User: The target is a DUF3997 domain-containing protein from Halalkalibacter akibai, possibly just one domain of it.

Target sequence: MNKYLFGCFCLLITFFSLGCSNALFGPGTTEFKISIDEYFFIANTSKDNIVLFHRDEYKINREFVPRKIVRANWNEDYIILERENANQKELKYWIVDKKGISIVGANLDLDRYNELKDKLKIEVDLIKISKLRNVMS

Starting minibinder, 63 residues: QEDYRFVYFDPEDPELQELMYRLARAYQAEYDKMIDNDDDFDADEYYRFTYEIYQEYRKLLAQ

Predicted structure:
Amino acid sequence: MNKYLFGCFCLLITFFSLGCSNALFGPGTTEFKISIDEYFFIANTSKDNIVLFHRDEYKINREFVPRKIVRANWNEDYIILERENANQKELKYWIVDKKGISIVGANLDLDRYNELKDKLKIEVDLIKISKLRNVMS
Amino acid sequence: QEDYRFVYFDPEDPELQELMYRLARAYQAEYDKMIDNDDDFDADEYYRFTYEIYQEYRKLLAQ
């Protein structure tokens, strides 16, 4: 009805106002996307909301690791991530199995992350998101 | 004005954006509360929450 019909027409009308397309994605955000493989990617949905997503065969995106990812890397089998929490500025660590589409280490402290990383023989090191963004420009 | 947009809006698929907007509005407050609760953050709860939203989206697309 009201909001739904208006939102639908805004998408169609936005085709006529291509210079104003930024208005539909929120004010002042710079969007980037770091593709890891066909399904996993890191992107921001707003300025500091940097998240790991999985995109399935129907192109539906799902959050896999929450904001704020500050470092990441991956090898053939795994994604490693460093997450800064919202209020306490603590760093927690995540390990994702790319092929299994599963989290094998969630919200780990550094010691437990290093133990799991060594067990899984993950030999790549975390890289700042800002550095990963620059490589893709 | 909420900066928390937990779903990625794909500019190459604008029809999906409308559905993602509806889901974002429905779940945004609950998502923010969960993510901002550093002392009691529960990774399993987060995983189930995002999976529930994904399942709801799949259900809406099947209609």

Where does the binder sit?

Model: It lies across target strands bearing R55, D56, I60, R62 and E63, and reaches the loops around P66 and N87. Every structure and binding effect here is a computer prediction rather than a measurement. Each round is compared with the template, the best design so far.

User: What does Q1V/M20Y do?

Model: It ranks level with the template, which stays. Binder Q1 grazes target P27, and valine finds no steady partner. In the first helix, tyrosine only brushes target K59 and N61, much as methionine brushed N61.

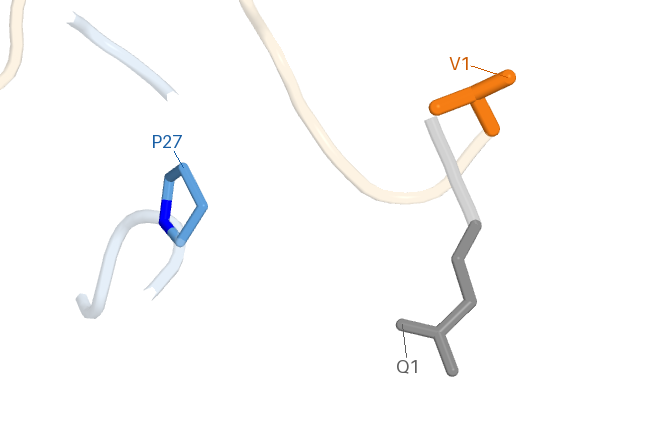
Q1V near target P27, with the old side chain gray, the new one orange and target residues blue. The close-ups each come from a single predicted structure, whose polar contacts are dashed; the discussion ignores those that don't recur across predictions.

User: And Y4P/E12D?

Model: This pair ranks better and becomes the template. Binder position 4 trades a faint touch on target N49 for one on T45, while position 12 has no lasting contact either way. Proline may stiffen the loop, but the contacts don't explain the gain.

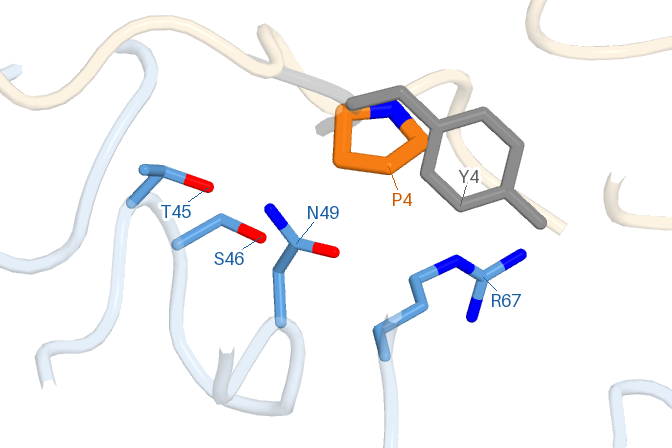
Y4P with target T45, S46, N49 and R67.

User: What about T50V, in the second helix?

Model: It scores far below the template. Binder T50 hydrogen-bonds to target R62 and the backbone of E63, whereas valine, similar in shape but lacking a hydroxyl, only skims E63. The binder shifts, and its Y46 and Y47 lose contacts too. In this pose, those hydrogen bonds seem to help seat the helix.

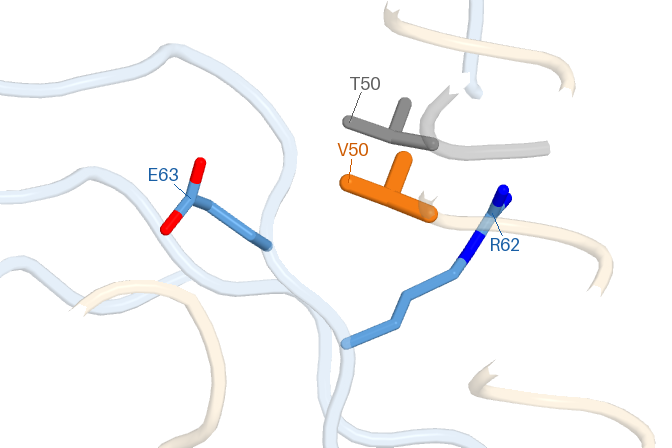
T50V beside target R62 and E63.

User: How does D13H/D38E fare?

Model: It ranks worse. Binder D38, in the loop between the helices, nestles against target N85 to N87 and hydrogen-bonds to the backbone of A86 and N87. The longer glutamate instead forms a salt bridge with target R83 and bonds to N85 and N107, and the pose moves. Histidine loses a faint touch on target K59. The new bonds may not replace the backbone grip, though neither substitution is tested alone.

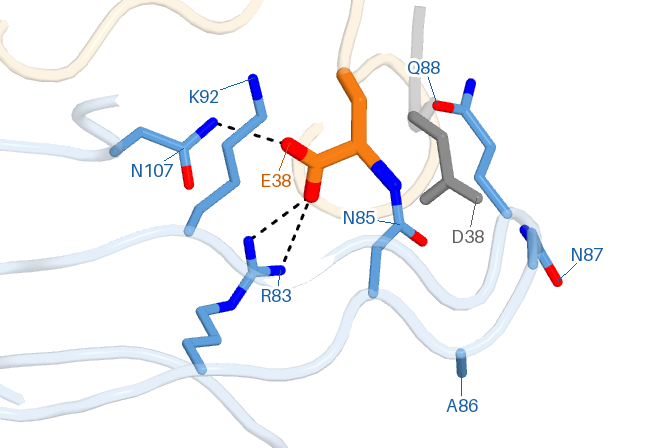
D38E among target R83, N85, A86, N87 and N107.

User: What happens with R58M?

Model: It is computed to be strongly unfavorable. Binder R58, late in the second helix, forms a salt bridge with target D56 and rests against Y58 and I60. Methionine keeps only the I60 contact, and the binder shifts. Arginine probably suits this spot by pairing a charged tip with a long stem that can pack.

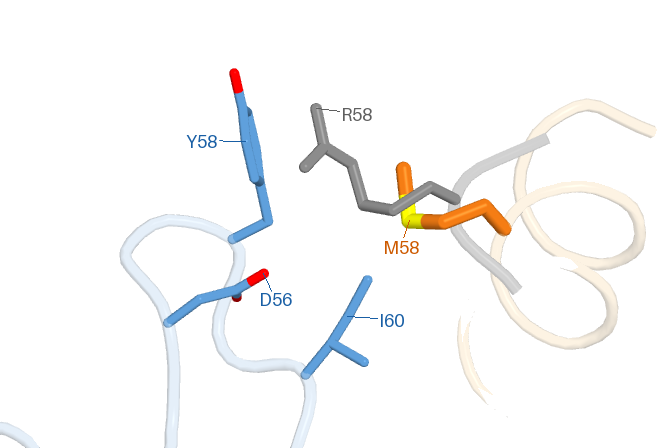
R58M with target D56, Y58 and I60.

User: And D38T?

Model: That ranks far worse. Threonine loses the bonds to the target loop's backbone and hardly reaches N87 and Q88. As the pose changes, even the distant salt bridge from binder D10 to target R55 breaks. This suggests that aspartate, whose carboxylate readily accepts backbone hydrogen bonds, helps position the whole binder.

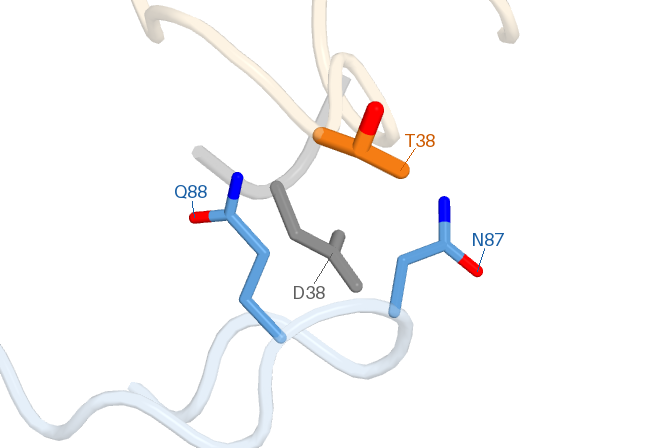
D38T near target N87 and Q88, with the old binder laid onto the new pose.

User: What comes of Y46H/Y47L?

Model: The pair scores far below the template, and no reliable complex emerges. In the template's second helix, Y46 hydrogen-bonds to target E63 and covers the stretch through P66, while Y47 lies against target R62 and I103. Smaller side chains may fill this surface poorly, but their effects can't be separated.

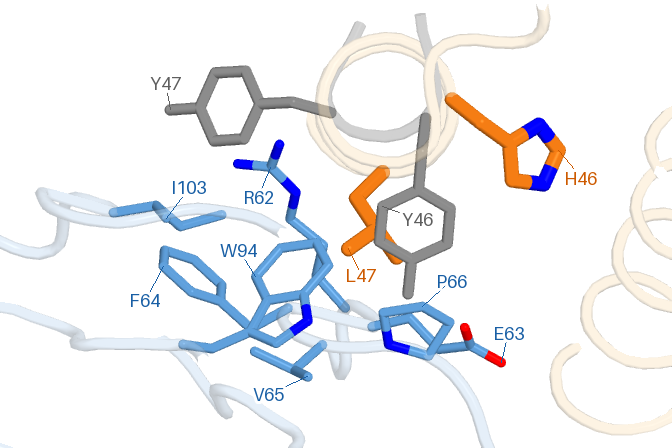
Y46H/Y47L laid onto the earlier pose, by target R62 to P66 and I103.

User: What does T50S do?

Model: It ranks far worse, leaving the binder's placement uncertain. Serine keeps the hydroxyl that could bond to target R62 and E63 but drops threonine's methyl group. Taken with T50V, this implies that the present pose needs both the hydroxyl and the branched shape.

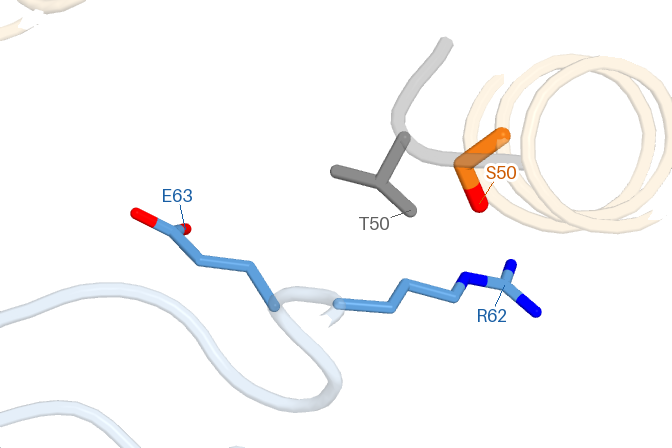
T50S laid onto the earlier pose, beside target R62 and E63.

User: How about P11G?

Model: It scores above the template and replaces it. Proline has no steady target contact, and glycine just grazes target K59, but the binder resettles. Its F6 gains a backbone-to-backbone hydrogen bond with target E63, V7 meets R62, and R5 meets T45. Meanwhile binder Y8 leaves target F41 and A43, and binder Y47 loses its backbone bond to R62. A more flexible loop plausibly lets the binder's strand pair with the target's.

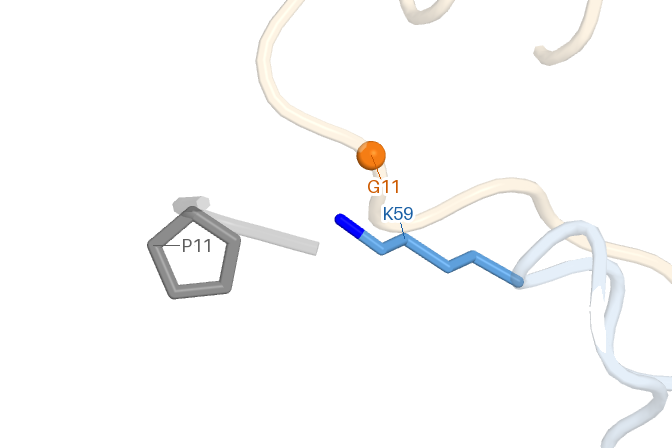
P11G near target K59, with the old binder laid onto the new pose.

User: And N37G/D39Q?

Model: The combination is computed to be highly unfavorable, with no dependable pose. In the template, D39 hydrogen-bonds to target Q88, while N37 has no regular partner. Either losing the carboxylate or loosening the loop around binder D38 could be responsible.

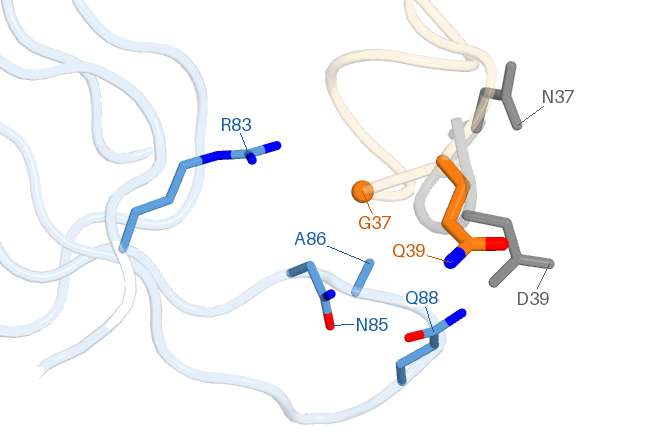
N37G/D39Q laid onto the earlier pose, near target R83, N85, A86 and Q88.

User: Where does D38W/F41L rank?

Model: It ranks worse. Tryptophan lies against target R67, K68, N85 and A86 but makes none of aspartate's hydrogen bonds. Binder F41 touches target P66, W94 and N107; leucine keeps P66 and adds a backbone bond to N107, but loses W94. The pose shifts, and the new contacts apparently don't make up for the old.

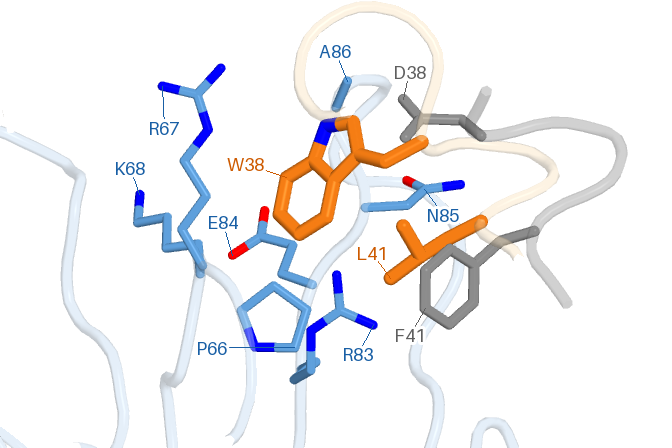
D38W/F41L with target P66, R67, K68, N85 and A86.

User: What about D10W/D38N?

Model: It scores far below the template, with no trustworthy placement. Binder D10, just past the strand, forms a salt bridge with target R55 and hydrogen-bonds to N61 and the K59 backbone. Tryptophan cannot form that bridge, and asparagine removes the charge facing the target's N87 loop. Either loss could matter.

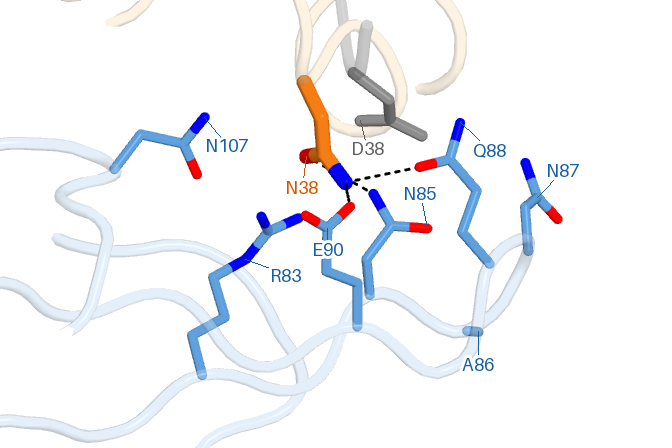
D38N by target N85, A86, N87 and Q88.

User: And F6L/Y57Q?

Model: It ranks about even, so the template stands. Leucine loses binder F6's backbone bond and most of its contact with target E63, while glutamine leans on target I60 as tyrosine does. The binder shifts, its Y47 regaining target R62 and its I35 bonding to R83, which may offset the losses.

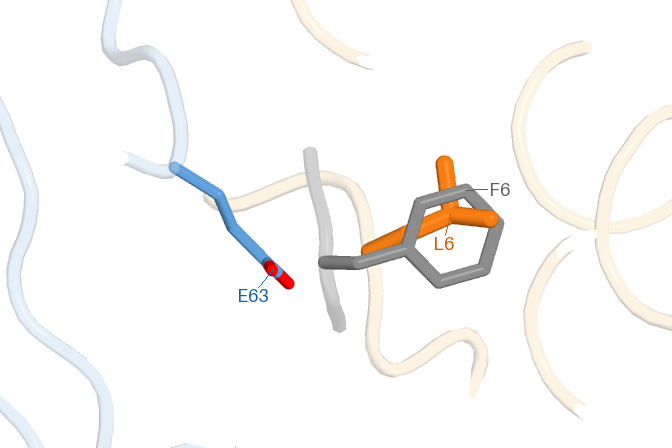
F6L beside target E63, with the old binder laid onto the new pose.

User: What does D36S/T50V give?

Model: It ranks better and is the new template. At the end of the first helix, serine gives up the salt bridge to target R67 but keeps the backbone bond to N87, and neighboring binder I35 gains one to target R83. Valine packs against target R62 and E63. Unlike in the earlier T50V round, the threonine it replaces only skims E63, having lost its hydrogen bonds in the pose that follows P11G. Valine therefore probably costs less now, although neither substitution can take sole credit.

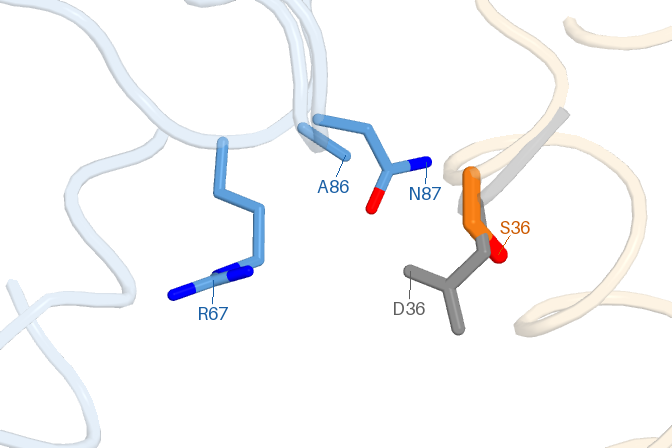
D36S with target R67, A86 and N87.

User: How does F6T/Y47F do?

Model: It is computed to be very unfavorable. Threonine keeps the backbone bond to target E63 but loses the ring's packing there, and phenylalanine still touches target F64 and I103. The pose shifts, breaking binder I35's bond to target R83. These modest changes don't readily explain so large a drop.

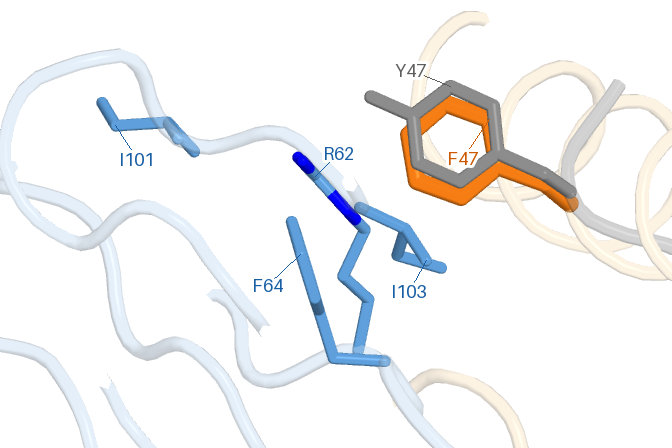
Y47F among target R62, F64, I101 and I103.

User: And Y46F/V50I?

Model: That ranks far worse, and the complex is no longer modelled with confidence. Phenylalanine lacks the hydroxyl through which binder Y46 bonds to target E63, and isoleucine adds bulk where valine meets target R62 and E63. A lost bond, crowding or both could be the cause.

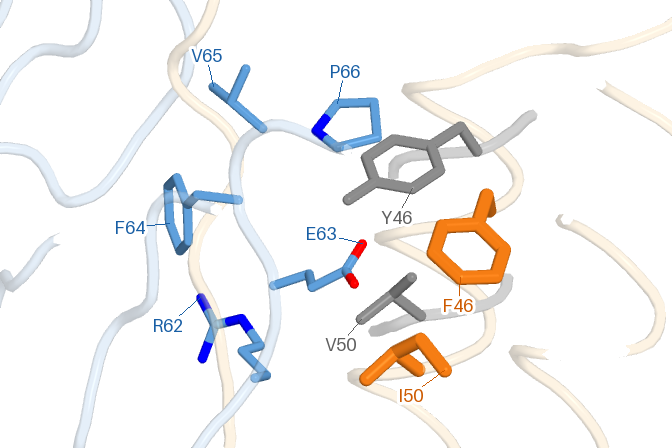
Y46F/V50I laid onto the earlier pose, along target R62 to P66.

User: What happens with D39P/L61I?

Model: It scores far below the template and yields no convincing pose. Proline removes binder D39's side-chain bonding group near target Q88 and constrains the loop. Binder L61 rests on target Y58 and I60, where isoleucine, branching closer to the backbone, might fit differently. The two effects can't be told apart.

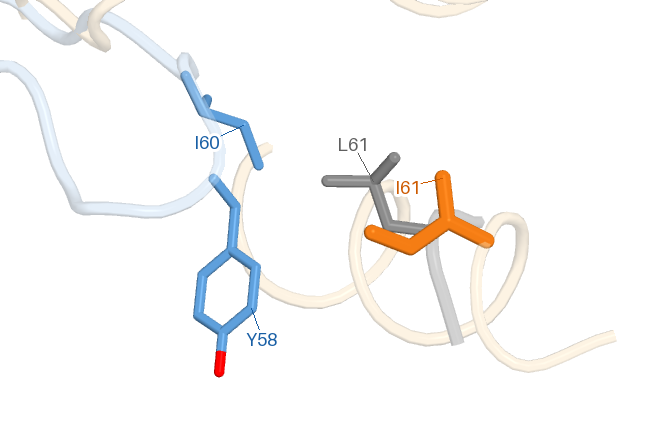
L61I laid onto the earlier pose, next to target Y58 and I60.

User: What about Y8H/Y57W?

Model: It ranks far worse. Binder Y8 packs against target F53 and N61 and ties the strand to N61 through backbone hydrogen bonds. Histidine loses all this, merely brushing target K59 in a shifted pose. Tryptophan still meets target I60, so position 8 is the likelier cause, though it isn't isolated.

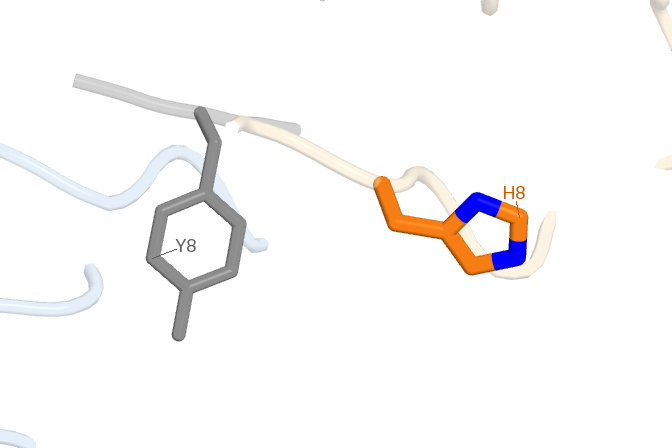
Y8H, with the old binder laid onto the new pose and no target residue close enough to draw.

User: Which design is best overall?

Model: The one carrying Y4P/P11G/E12D/D36S/T50V, which ranks far better than the start and has a confidently predicted interface.

Final sequence: QEDPRFVYFDGDDPELQELMYRLARAYQAEYDKMISNDDDFDADEYYRFVYEIYQEYRKLLAQ

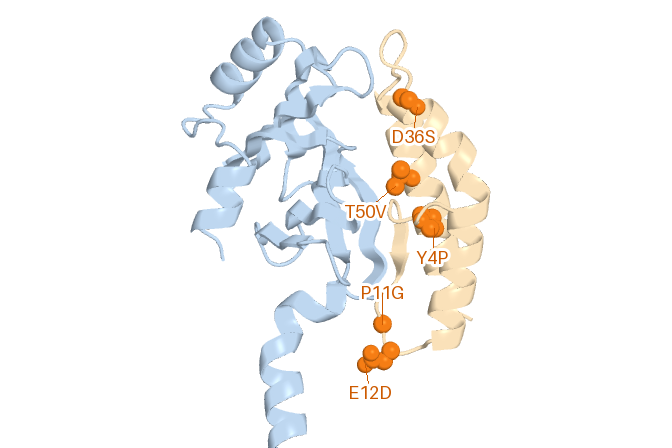
The final complex, target pale blue and binder pale orange, with side chains that differ from the start as orange spheres.

User: So what does this target want from a binder?

Model: The predictions favor a binder strand paired with target N61 and E63, with aromatics at binder positions 6 and 8, aspartate at 10 facing target R55, and a flexible glycine at 11. Between the helices, they favor D38 against the target's N87 loop, D39 by Q88, and binder F41 on W94. Along the second helix, they favor Y46 bonded to target E63, Y47 against F64 and I103, R58 paired with D56, and L61 on I60. Position 50 suits a small branched residue: threonine where it can hydrogen-bond, or valine alongside S36 in the later pose.

The clearest things to avoid are losing the charge at binder R58, replacing D38, and putting serine at 50. Changes to binder Y8, D10, D39, Y46, Y47, F41 and L61 also look risky, but that evidence comes only from paired substitutions.